The binder, a 120-residue nanobody, covered a surface of the Cyclic-phosphate processing Receiver domain-containing protein made mostly of loops, with a few helical residues alongside. That surface offered a group of aspartates, a glycine-containing loop with accessible leucines and backbone groups, and a patch where asparagines lay near small hydrophobic side chains.

Target sequence: MGIYKLFLDDIREVSTVYPSLSNDDFIIVRNFEDFKQVIIEKGLPSFISFDNDLGLNPDGTLAPDGYTATKWLVYESGLDLKELKFKVHSANPVAKKQIESLLNNYIQFLNKS

Starting binder sequence: EVQLVESGGGLVKPGGSLRLSCAASGFTFSDYIMAWFRQAPGKEREFVSAIDTRGFTNYADSVKGRFTISRDNAKNSLYLQMNSLRAEDTAVYYCAAIWRTKEDPFYPYWGQGTLVTVSS

Here is the predicted structure of the unmutated complex.
Amino acid sequence: MGIYKLFLDDIREVSTVYPSLSNDDFIIVRNFEDFKQVIIEKGLPSFISFDNDLGLNPDGTLAPDGYTATKWLVYESGLDLKELKFKVHSANPVAKKQIESLLNNYIQFLNKS
Amino acid sequence: EVQLVESGGGLVKPGGSLRLSCAASGFTFSDYIMAWFRQAPGKEREFVSAIDTRGFTNYADSVKGRFTISRDNAKNSLYLQMNSLRAEDTAVYYCAAIWRTKEDPFYPYWGQGTLVTVSS
């Protein structure tokens, strides 16, 4: 587990979402590919704050969203998520529930194994 | 019964301006990403611009600085202000809509199109 916090958001800075926090210990990633690359290079962060709506591809179609990043983390990354802390800062209530449920259910599973 | 109806197309000289409108019905407009696409004769349909539910905008490189997308959620309307028009902007322009997040990235809802002709 790396000594850093990760903020996934296509537009906002940390203080916009968390007014009492600063960017000191955060890495800000703006899309799914950079999310993957940072985690591959630096290991699992101690904390992730997820947005879901990550904008558009250059061709105007939807870019991979925060739920897609969550699925990669759980199903593909191979990382031990047991001690991961996270929040979902998305205003999208469906996506917030999807991300929270997937991570909580998986971490619960790990703790029972 | 989703409907998207474009208007405002026409003939304009190079360097001119046009404003396109798209009237939307049959869905909660403020929850959808709205976009403009265009298709020139003999070419594939291409992305022009989009505006999301947060008001953030994207533009194709070919129109950046010349075109401005906007929306009016109270009027269920999408707009495209086109300035400094060029011959290569000649196309049928389509309004499109997609729910703000989906696993399928492709727009399911399309208007019939409005023709813009830029010619001397």

All structures and effects on binding described here were computed, and none was measured. Residues are numbered sequentially along each chain rather than by an antibody scheme. Each variant was made from the running best, initially the starting design, and compared with it.

## F56->M

Carrying F56->M, the binder was predicted to bind much like the running best. This CDR2 phenylalanine rested against target I11, and methionine did the same, while binder Y107 gained contact with target G60. A flexible hydrophobic chain apparently served as well as a ring at position 56. The change was not kept.

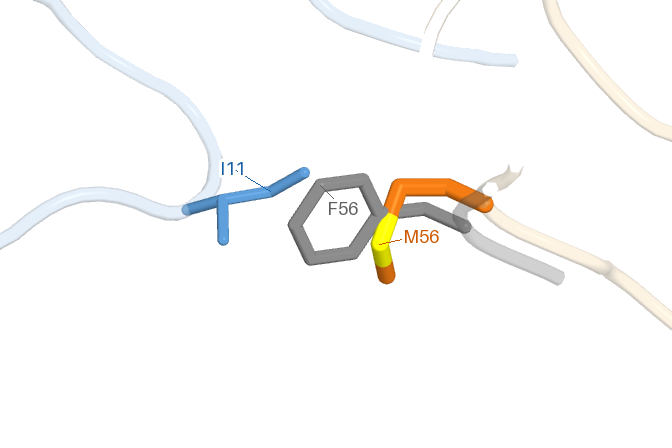
F56->M beside target I11, with the old side chain in gray, the new one in orange and target residues in blue. The close-ups each come from a single predicted structure, whose polar contacts are dashed; the text follows the consensus of the predictions, so the two can differ.

## T101->N

With T101->N swapped in, the design ended up a far stronger predicted binder. Threonine at this CDR3 position had only skimmed target N52, D53, L62, D65 and N92. Asparagine hydrogen-bonded to target N92 and leaned on target V94, and binder Y107 again settled against target G60. The amide probably reached partners that the shorter, branched threonine could not engage. This variant became the running best.

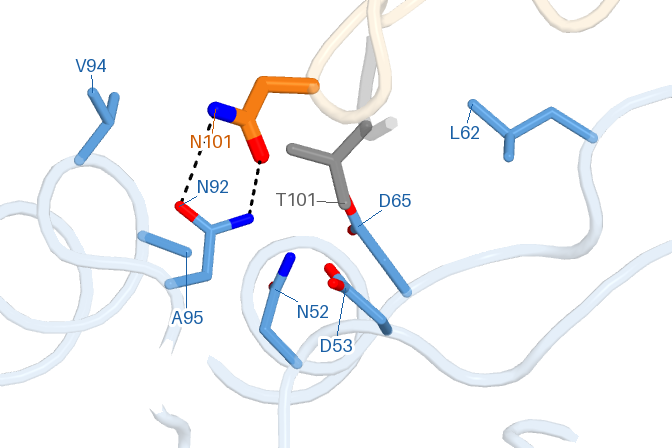
T101->N among target N52, D53, N92 and V94.

## N101->R

For the N101->R variant, binding was expected to be far weaker than the running best's. No reliable bound arrangement emerged, so arginine's contacts could not be described. Its long, charged side chain plausibly fitted poorly where asparagine had met target N92 and V94. N101 stayed.

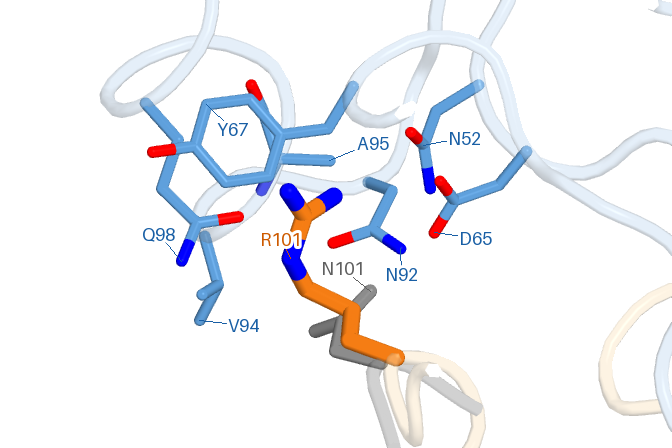
N101->R laid onto the earlier design's pose, near target N52, N92, V94 and Q98.

## N101->D

One would have expected the N101->D variant to bind the target far more weakly than the running best. Aspartate hydrogen-bonded to target N52 and N92 but gave up the contact with target V94, while binder I33 picked up target L62. Aspartate is nearly the same shape as asparagine, so charge was a likely cause: a carboxylate is costly to strip of water and may have been repelled by target D53. The change was dropped.

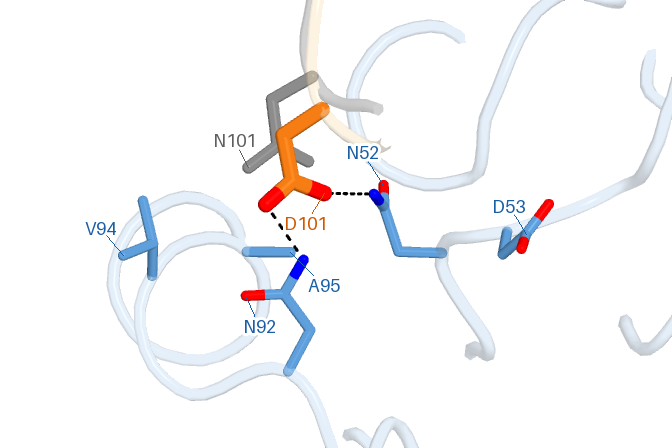
N101->D with target N52, D53, N92 and V94.

## R54->F

R54->F left the design a far weaker binder in the predictions. In the running best, this CDR2 arginine formed a salt bridge with target D10, lay against target D53 and hydrogen-bonded to that residue's backbone. The variant could not be placed on the target with confidence. Phenylalanine has neither a charge nor a side-chain hydrogen-bond donor, which likely made it a poor partner for this acidic patch. R54 was retained.

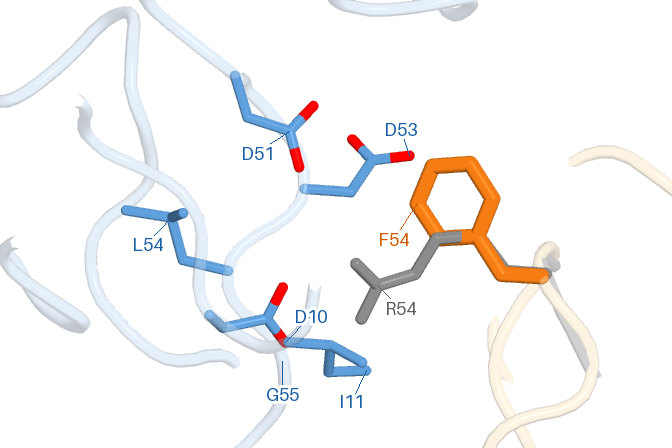
R54->F overlaid on the earlier design's pose, with target D10, D51 and D53.

## N58->D

Carrying N58->D, the binder was predicted to bind far worse than the running best. The CDR2 asparagine had sat against target L56, and the aspartate variant had no dependable binding geometry. A negative charge may have been unwelcome beside a leucine, especially on an already acidic target loop. The binder kept N58.

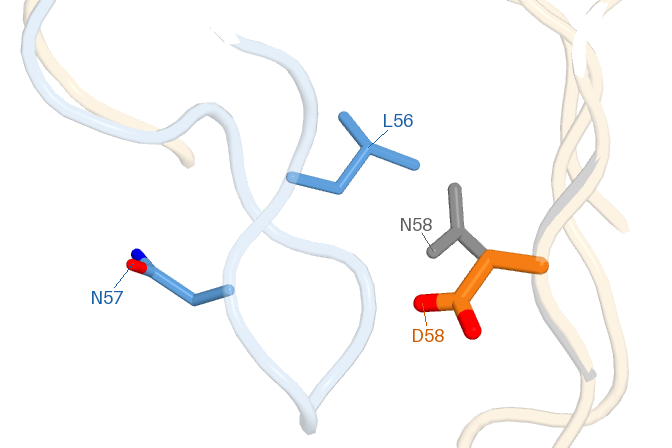
N58->D laid onto the earlier design's pose, beside target L56 and N57.

## N101->S

Swapping in N101->S gave a far weaker modelled binder. Serine still hydrogen-bonded to target N92, but the packing against target V94 disappeared, as did the hydrogen bond from binder R54 to the backbone of target D53. A bond to target N92 therefore seemed insufficient by itself, and asparagine's extra reach probably mattered too. The running best stood.

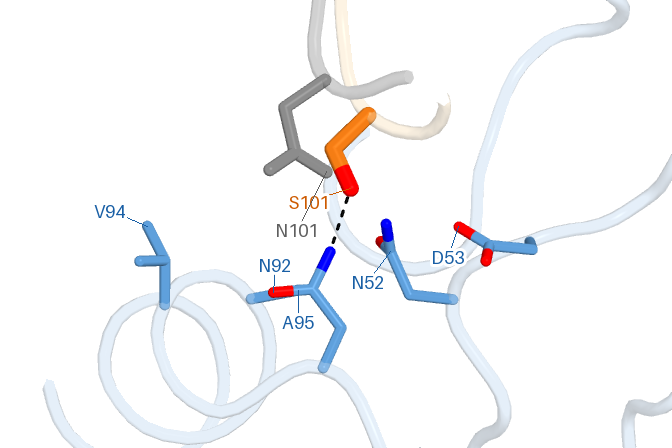
N101->S near target D53, N92 and V94.

## R54->H

For the R54->H variant, predicted binding was far weaker than the running best's. Arginine had engaged target D10 and D53, whereas histidine yielded no trustworthy complex. Histidine can donate a hydrogen bond, but it is shorter and mostly uncharged at neutral pH, so it probably could not replace the salt bridge. The change was set aside.

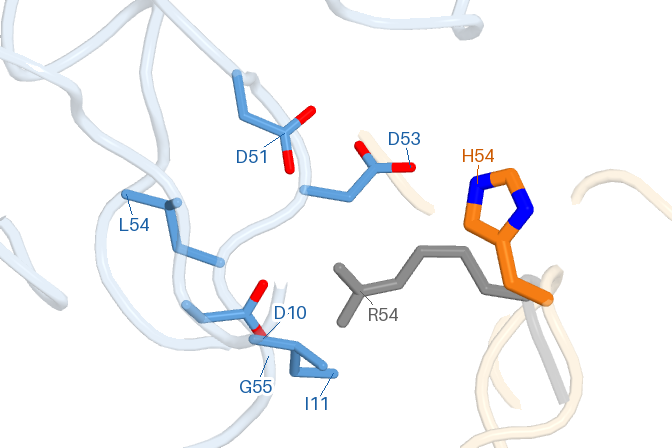
R54->H superimposed on the earlier design's pose, with target D10, D51 and D53.

## R54->Y

Compared with the running best, the R54->Y variant was expected to bind the target far more weakly. Its position on the target was uncertain, leaving no new contacts to compare with arginine's hold on target D10 and D53. Tyrosine offers length and a hydroxyl, but a neutral, rigid ring was presumably no substitute for a positive group among aspartates. Arginine remained.

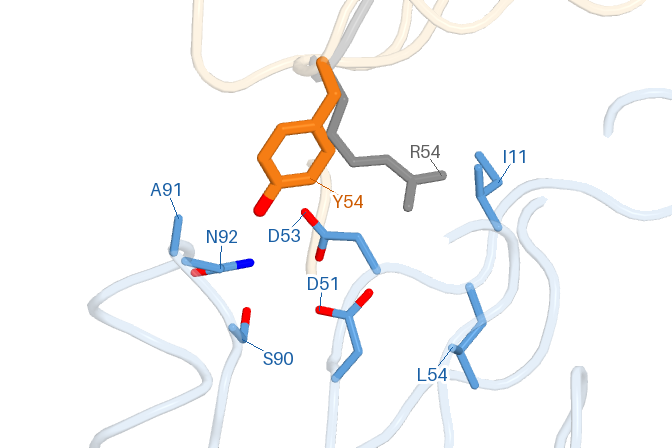
R54->Y laid onto the earlier design's pose, near target I11, D51, D53 and N92.

## F106->T

F106->T left the design about an equally good binder, as computed. The CDR3 phenylalanine had lain against target T61, which threonine only brushed, and binder I33 gained contact with target L62. Losing the ring at so little cost suggested that its packing contributed little, although the new contact may have compensated. The running best kept F106.

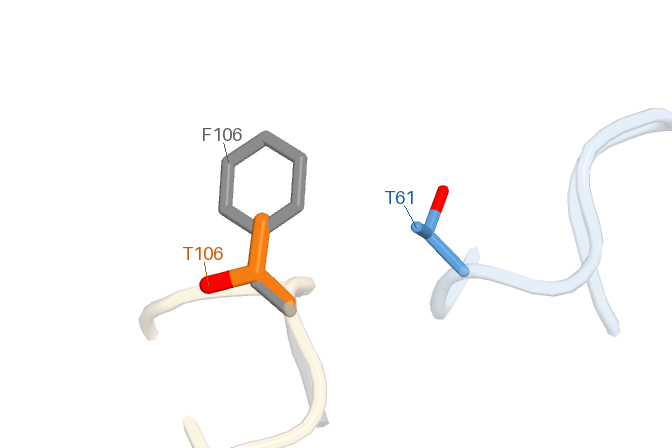
F106->T next to target T61.

## F106->P

Carrying F106->P, the binder was modelled as binding far worse than the running best. Phenylalanine had touched target T61, but the proline variant found no convincing placement. Since threonine had been tolerated, the missing ring was an unlikely explanation. Proline restricts the backbone and removes its NH, which may have distorted the stretch where binder P105 and Y107 hydrogen-bonded to the target's main chain. The change was discarded.

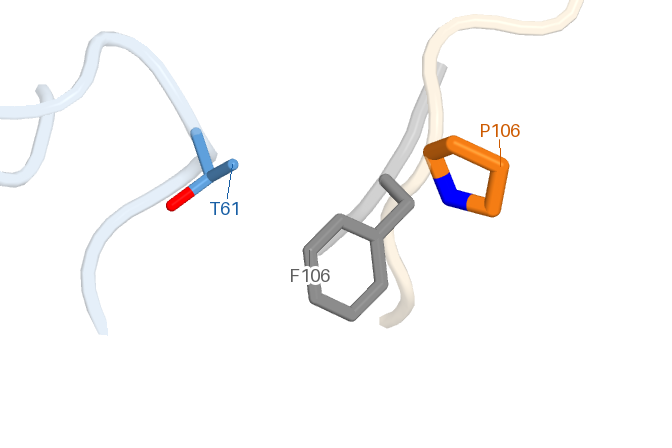
F106->P next to target T61.

## K102->S

With K102->S swapped in, the design ended up a stronger predicted binder. Both side chains at this CDR3 position merely grazed target L62, and binder P105 lost its packing against that leucine, so the contacts did not explain the gain. A small polar residue may simply have suited the loop's shape better. The variant became the running best, now carrying N101 and S102.

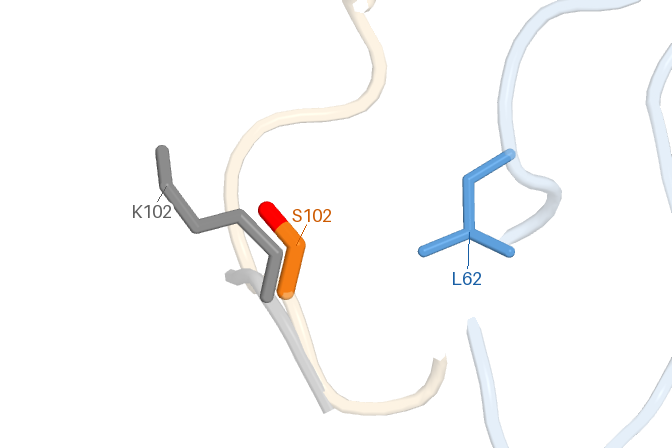
K102->S beside target L62.

## I33->Y

For the I33->Y variant, binding was expected to be weaker than the running best's. The CDR1 isoleucine had contacted target L56, and tyrosine spread across target G55, L56 and L62. Meanwhile, binder R54 stopped packing against target D53. The larger ring may have covered more surface at the price of unsettling the arginine's fit. I33 was kept.

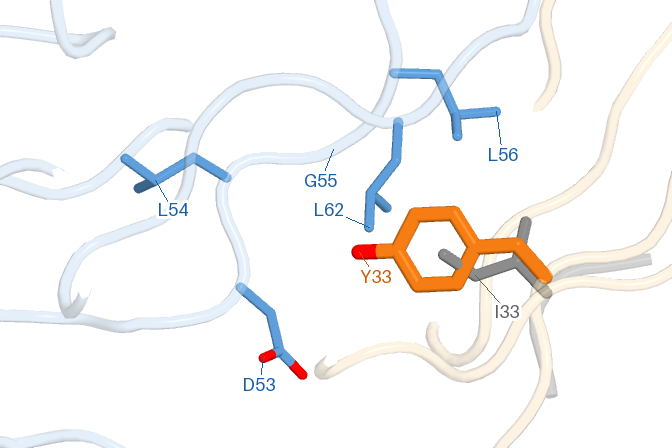
I33->Y with target D53, G55, L56 and L62.

## F56->I

One would have expected the F56->I variant to bind the target more tightly than the running best. Phenylalanine had pressed against target I11, while isoleucine hardly reached it, so added contact could not account for the result. Given that methionine had made no real difference, a compact, branched side chain may have supported the CDR2 loop better than either longer one. I56 joined N101 and S102 in the running best.

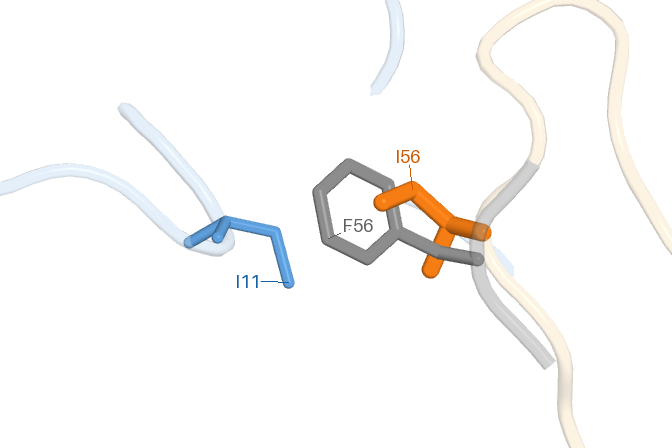
F56->I beside target I11.

## N101->R with I56 and S102

N101->R, made in the updated running best, left it a far weaker predicted binder. This time arginine could be placed, and it hydrogen-bonded to target Q98 instead of meeting target N92 and V94. Neighboring binder R100 also lost its salt bridge with target D53 and its contact with target N92. The long side chain seemed to overshoot asparagine's site and disturb the loop around it. N101 stayed.

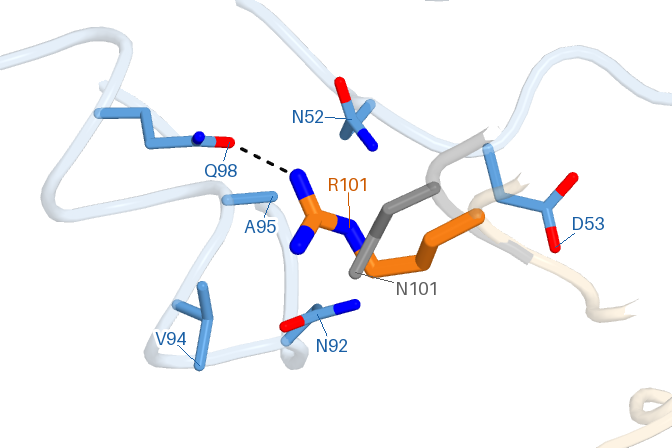
N101->R among target D53, N92, V94 and Q98.

## Y107->H

Carrying Y107->H, the binder was predicted to bind far worse than the running best. This CDR3 tyrosine lay against target G60 and hydrogen-bonded to its backbone, which glycine leaves unusually accessible. The histidine variant gave no reliable model of the complex. Its shorter side chain probably could not put a polar group where tyrosine's hydroxyl had been. The change was not carried forward.

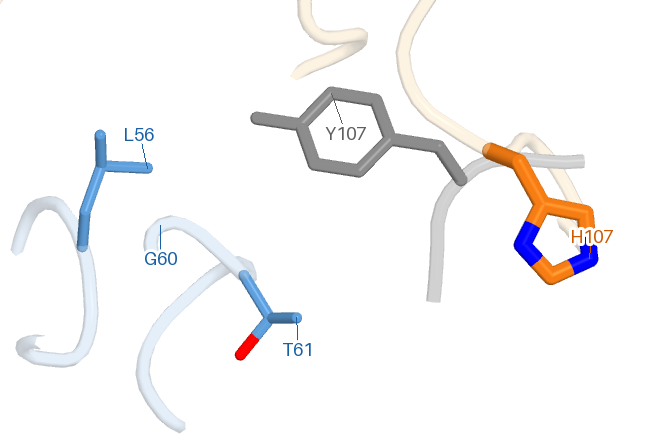
Y107->H near target L56, G60 and T61.

## P105->V

Swapping in P105->V produced a weaker computed binder. Valine preserved this CDR3 position's main-chain hydrogen bond with target L62 and added packing against target T61 and L62. Binder I33 also gained contact with target L62, and binder W99 with target V94. These additions did not explain the decline. Proline may have helped by holding the loop in its binding shape, and it was retained.

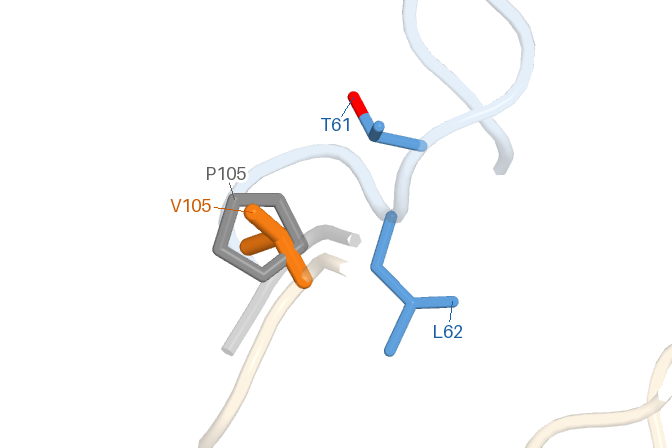
P105->V with target T61 and L62.

## R54->T

For the R54->T variant, expected binding was far weaker than the running best's. Arginine here formed salt bridges with target D10 and D51, besides its packing and backbone hydrogen bond at target D53. Threonine made no lasting contact with the target. With a small polar residue faring poorly as the rings had, the likely requirement was reach combined with positive charge. R54 remained.

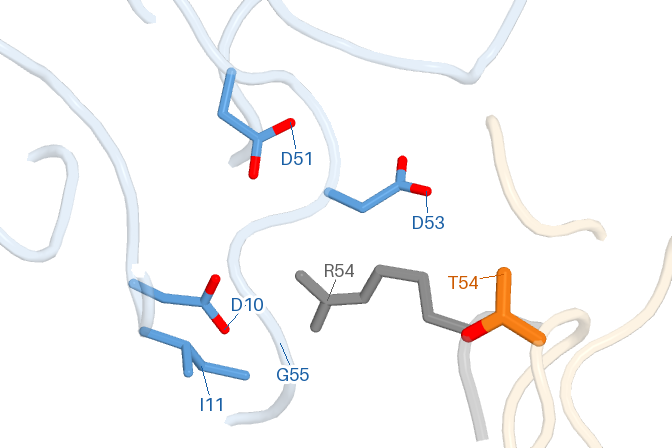
R54->T with target D10, D51 and D53.

## Y107->N

Compared with the running best, the Y107->N variant was expected to bind the target far more weakly. Tyrosine had both touched and hydrogen-bonded to target G60, while the variant's bound arrangement was unresolved. Like histidine, asparagine can form hydrogen bonds but was probably too short to span the gap. Y107 was kept.

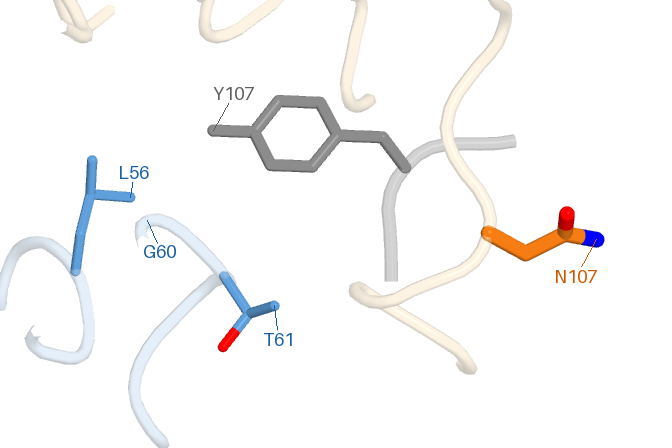
Y107->N laid onto the earlier design's pose, near target L56, G60 and T61.

## The overall best

The best design carried F56->I, T101->N and K102->S. It was predicted to bind far better than the starting design, and its interface was modelled with confidence.

Final binder sequence: EVQLVESGGGLVKPGGSLRLSCAASGFTFSDYIMAWFRQAPGKEREFVSAIDTRGITNYADSVKGRFTISRDNAKNSLYLQMNSLRAEDTAVYYCAAIWRNSEDPFYPYWGQGTLVTVSS

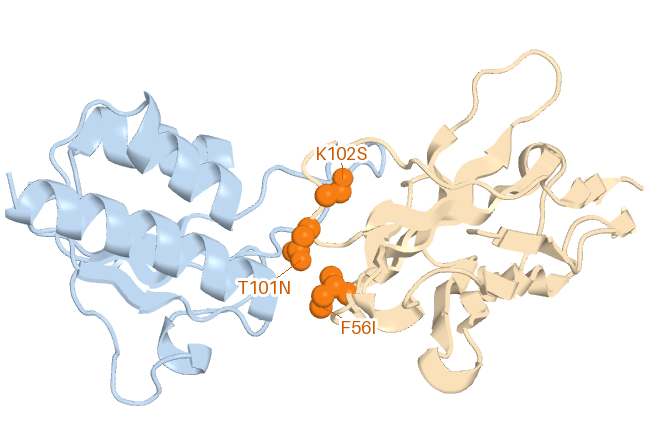
The whole final complex, with the target in pale blue, the binder in pale orange and the side chains that differ from the start as orange spheres.

## What this target wanted

The predictions favored a long, positive arginine at binder position 54, facing target D10, D51 and D53. At 101 they favored a neutral asparagine that met both target N92 and V94, and at 107 a tyrosine that reached the backbone of target G60. They also preferred asparagine to aspartate at binder position 58, isoleucine to tyrosine at 33, and proline to valine at 105. Binder I56 and S102 helped despite scant contact, and position 106 accepted phenylalanine or threonine.

The modelled interface also included binder F47 against target D59 and G60, binder I98 against target L62, and salt bridges from binder R100 to target D53 and from binder E103 to target K71. No variant tested those positions.

The predictions argued against neutral replacements for binder R54, negative charge at 58 or 101, a smaller or much longer side chain at 101, a shorter one at 107, and proline at 106. They favored side chains of suitable charge and reach over those that simply touched more of the target.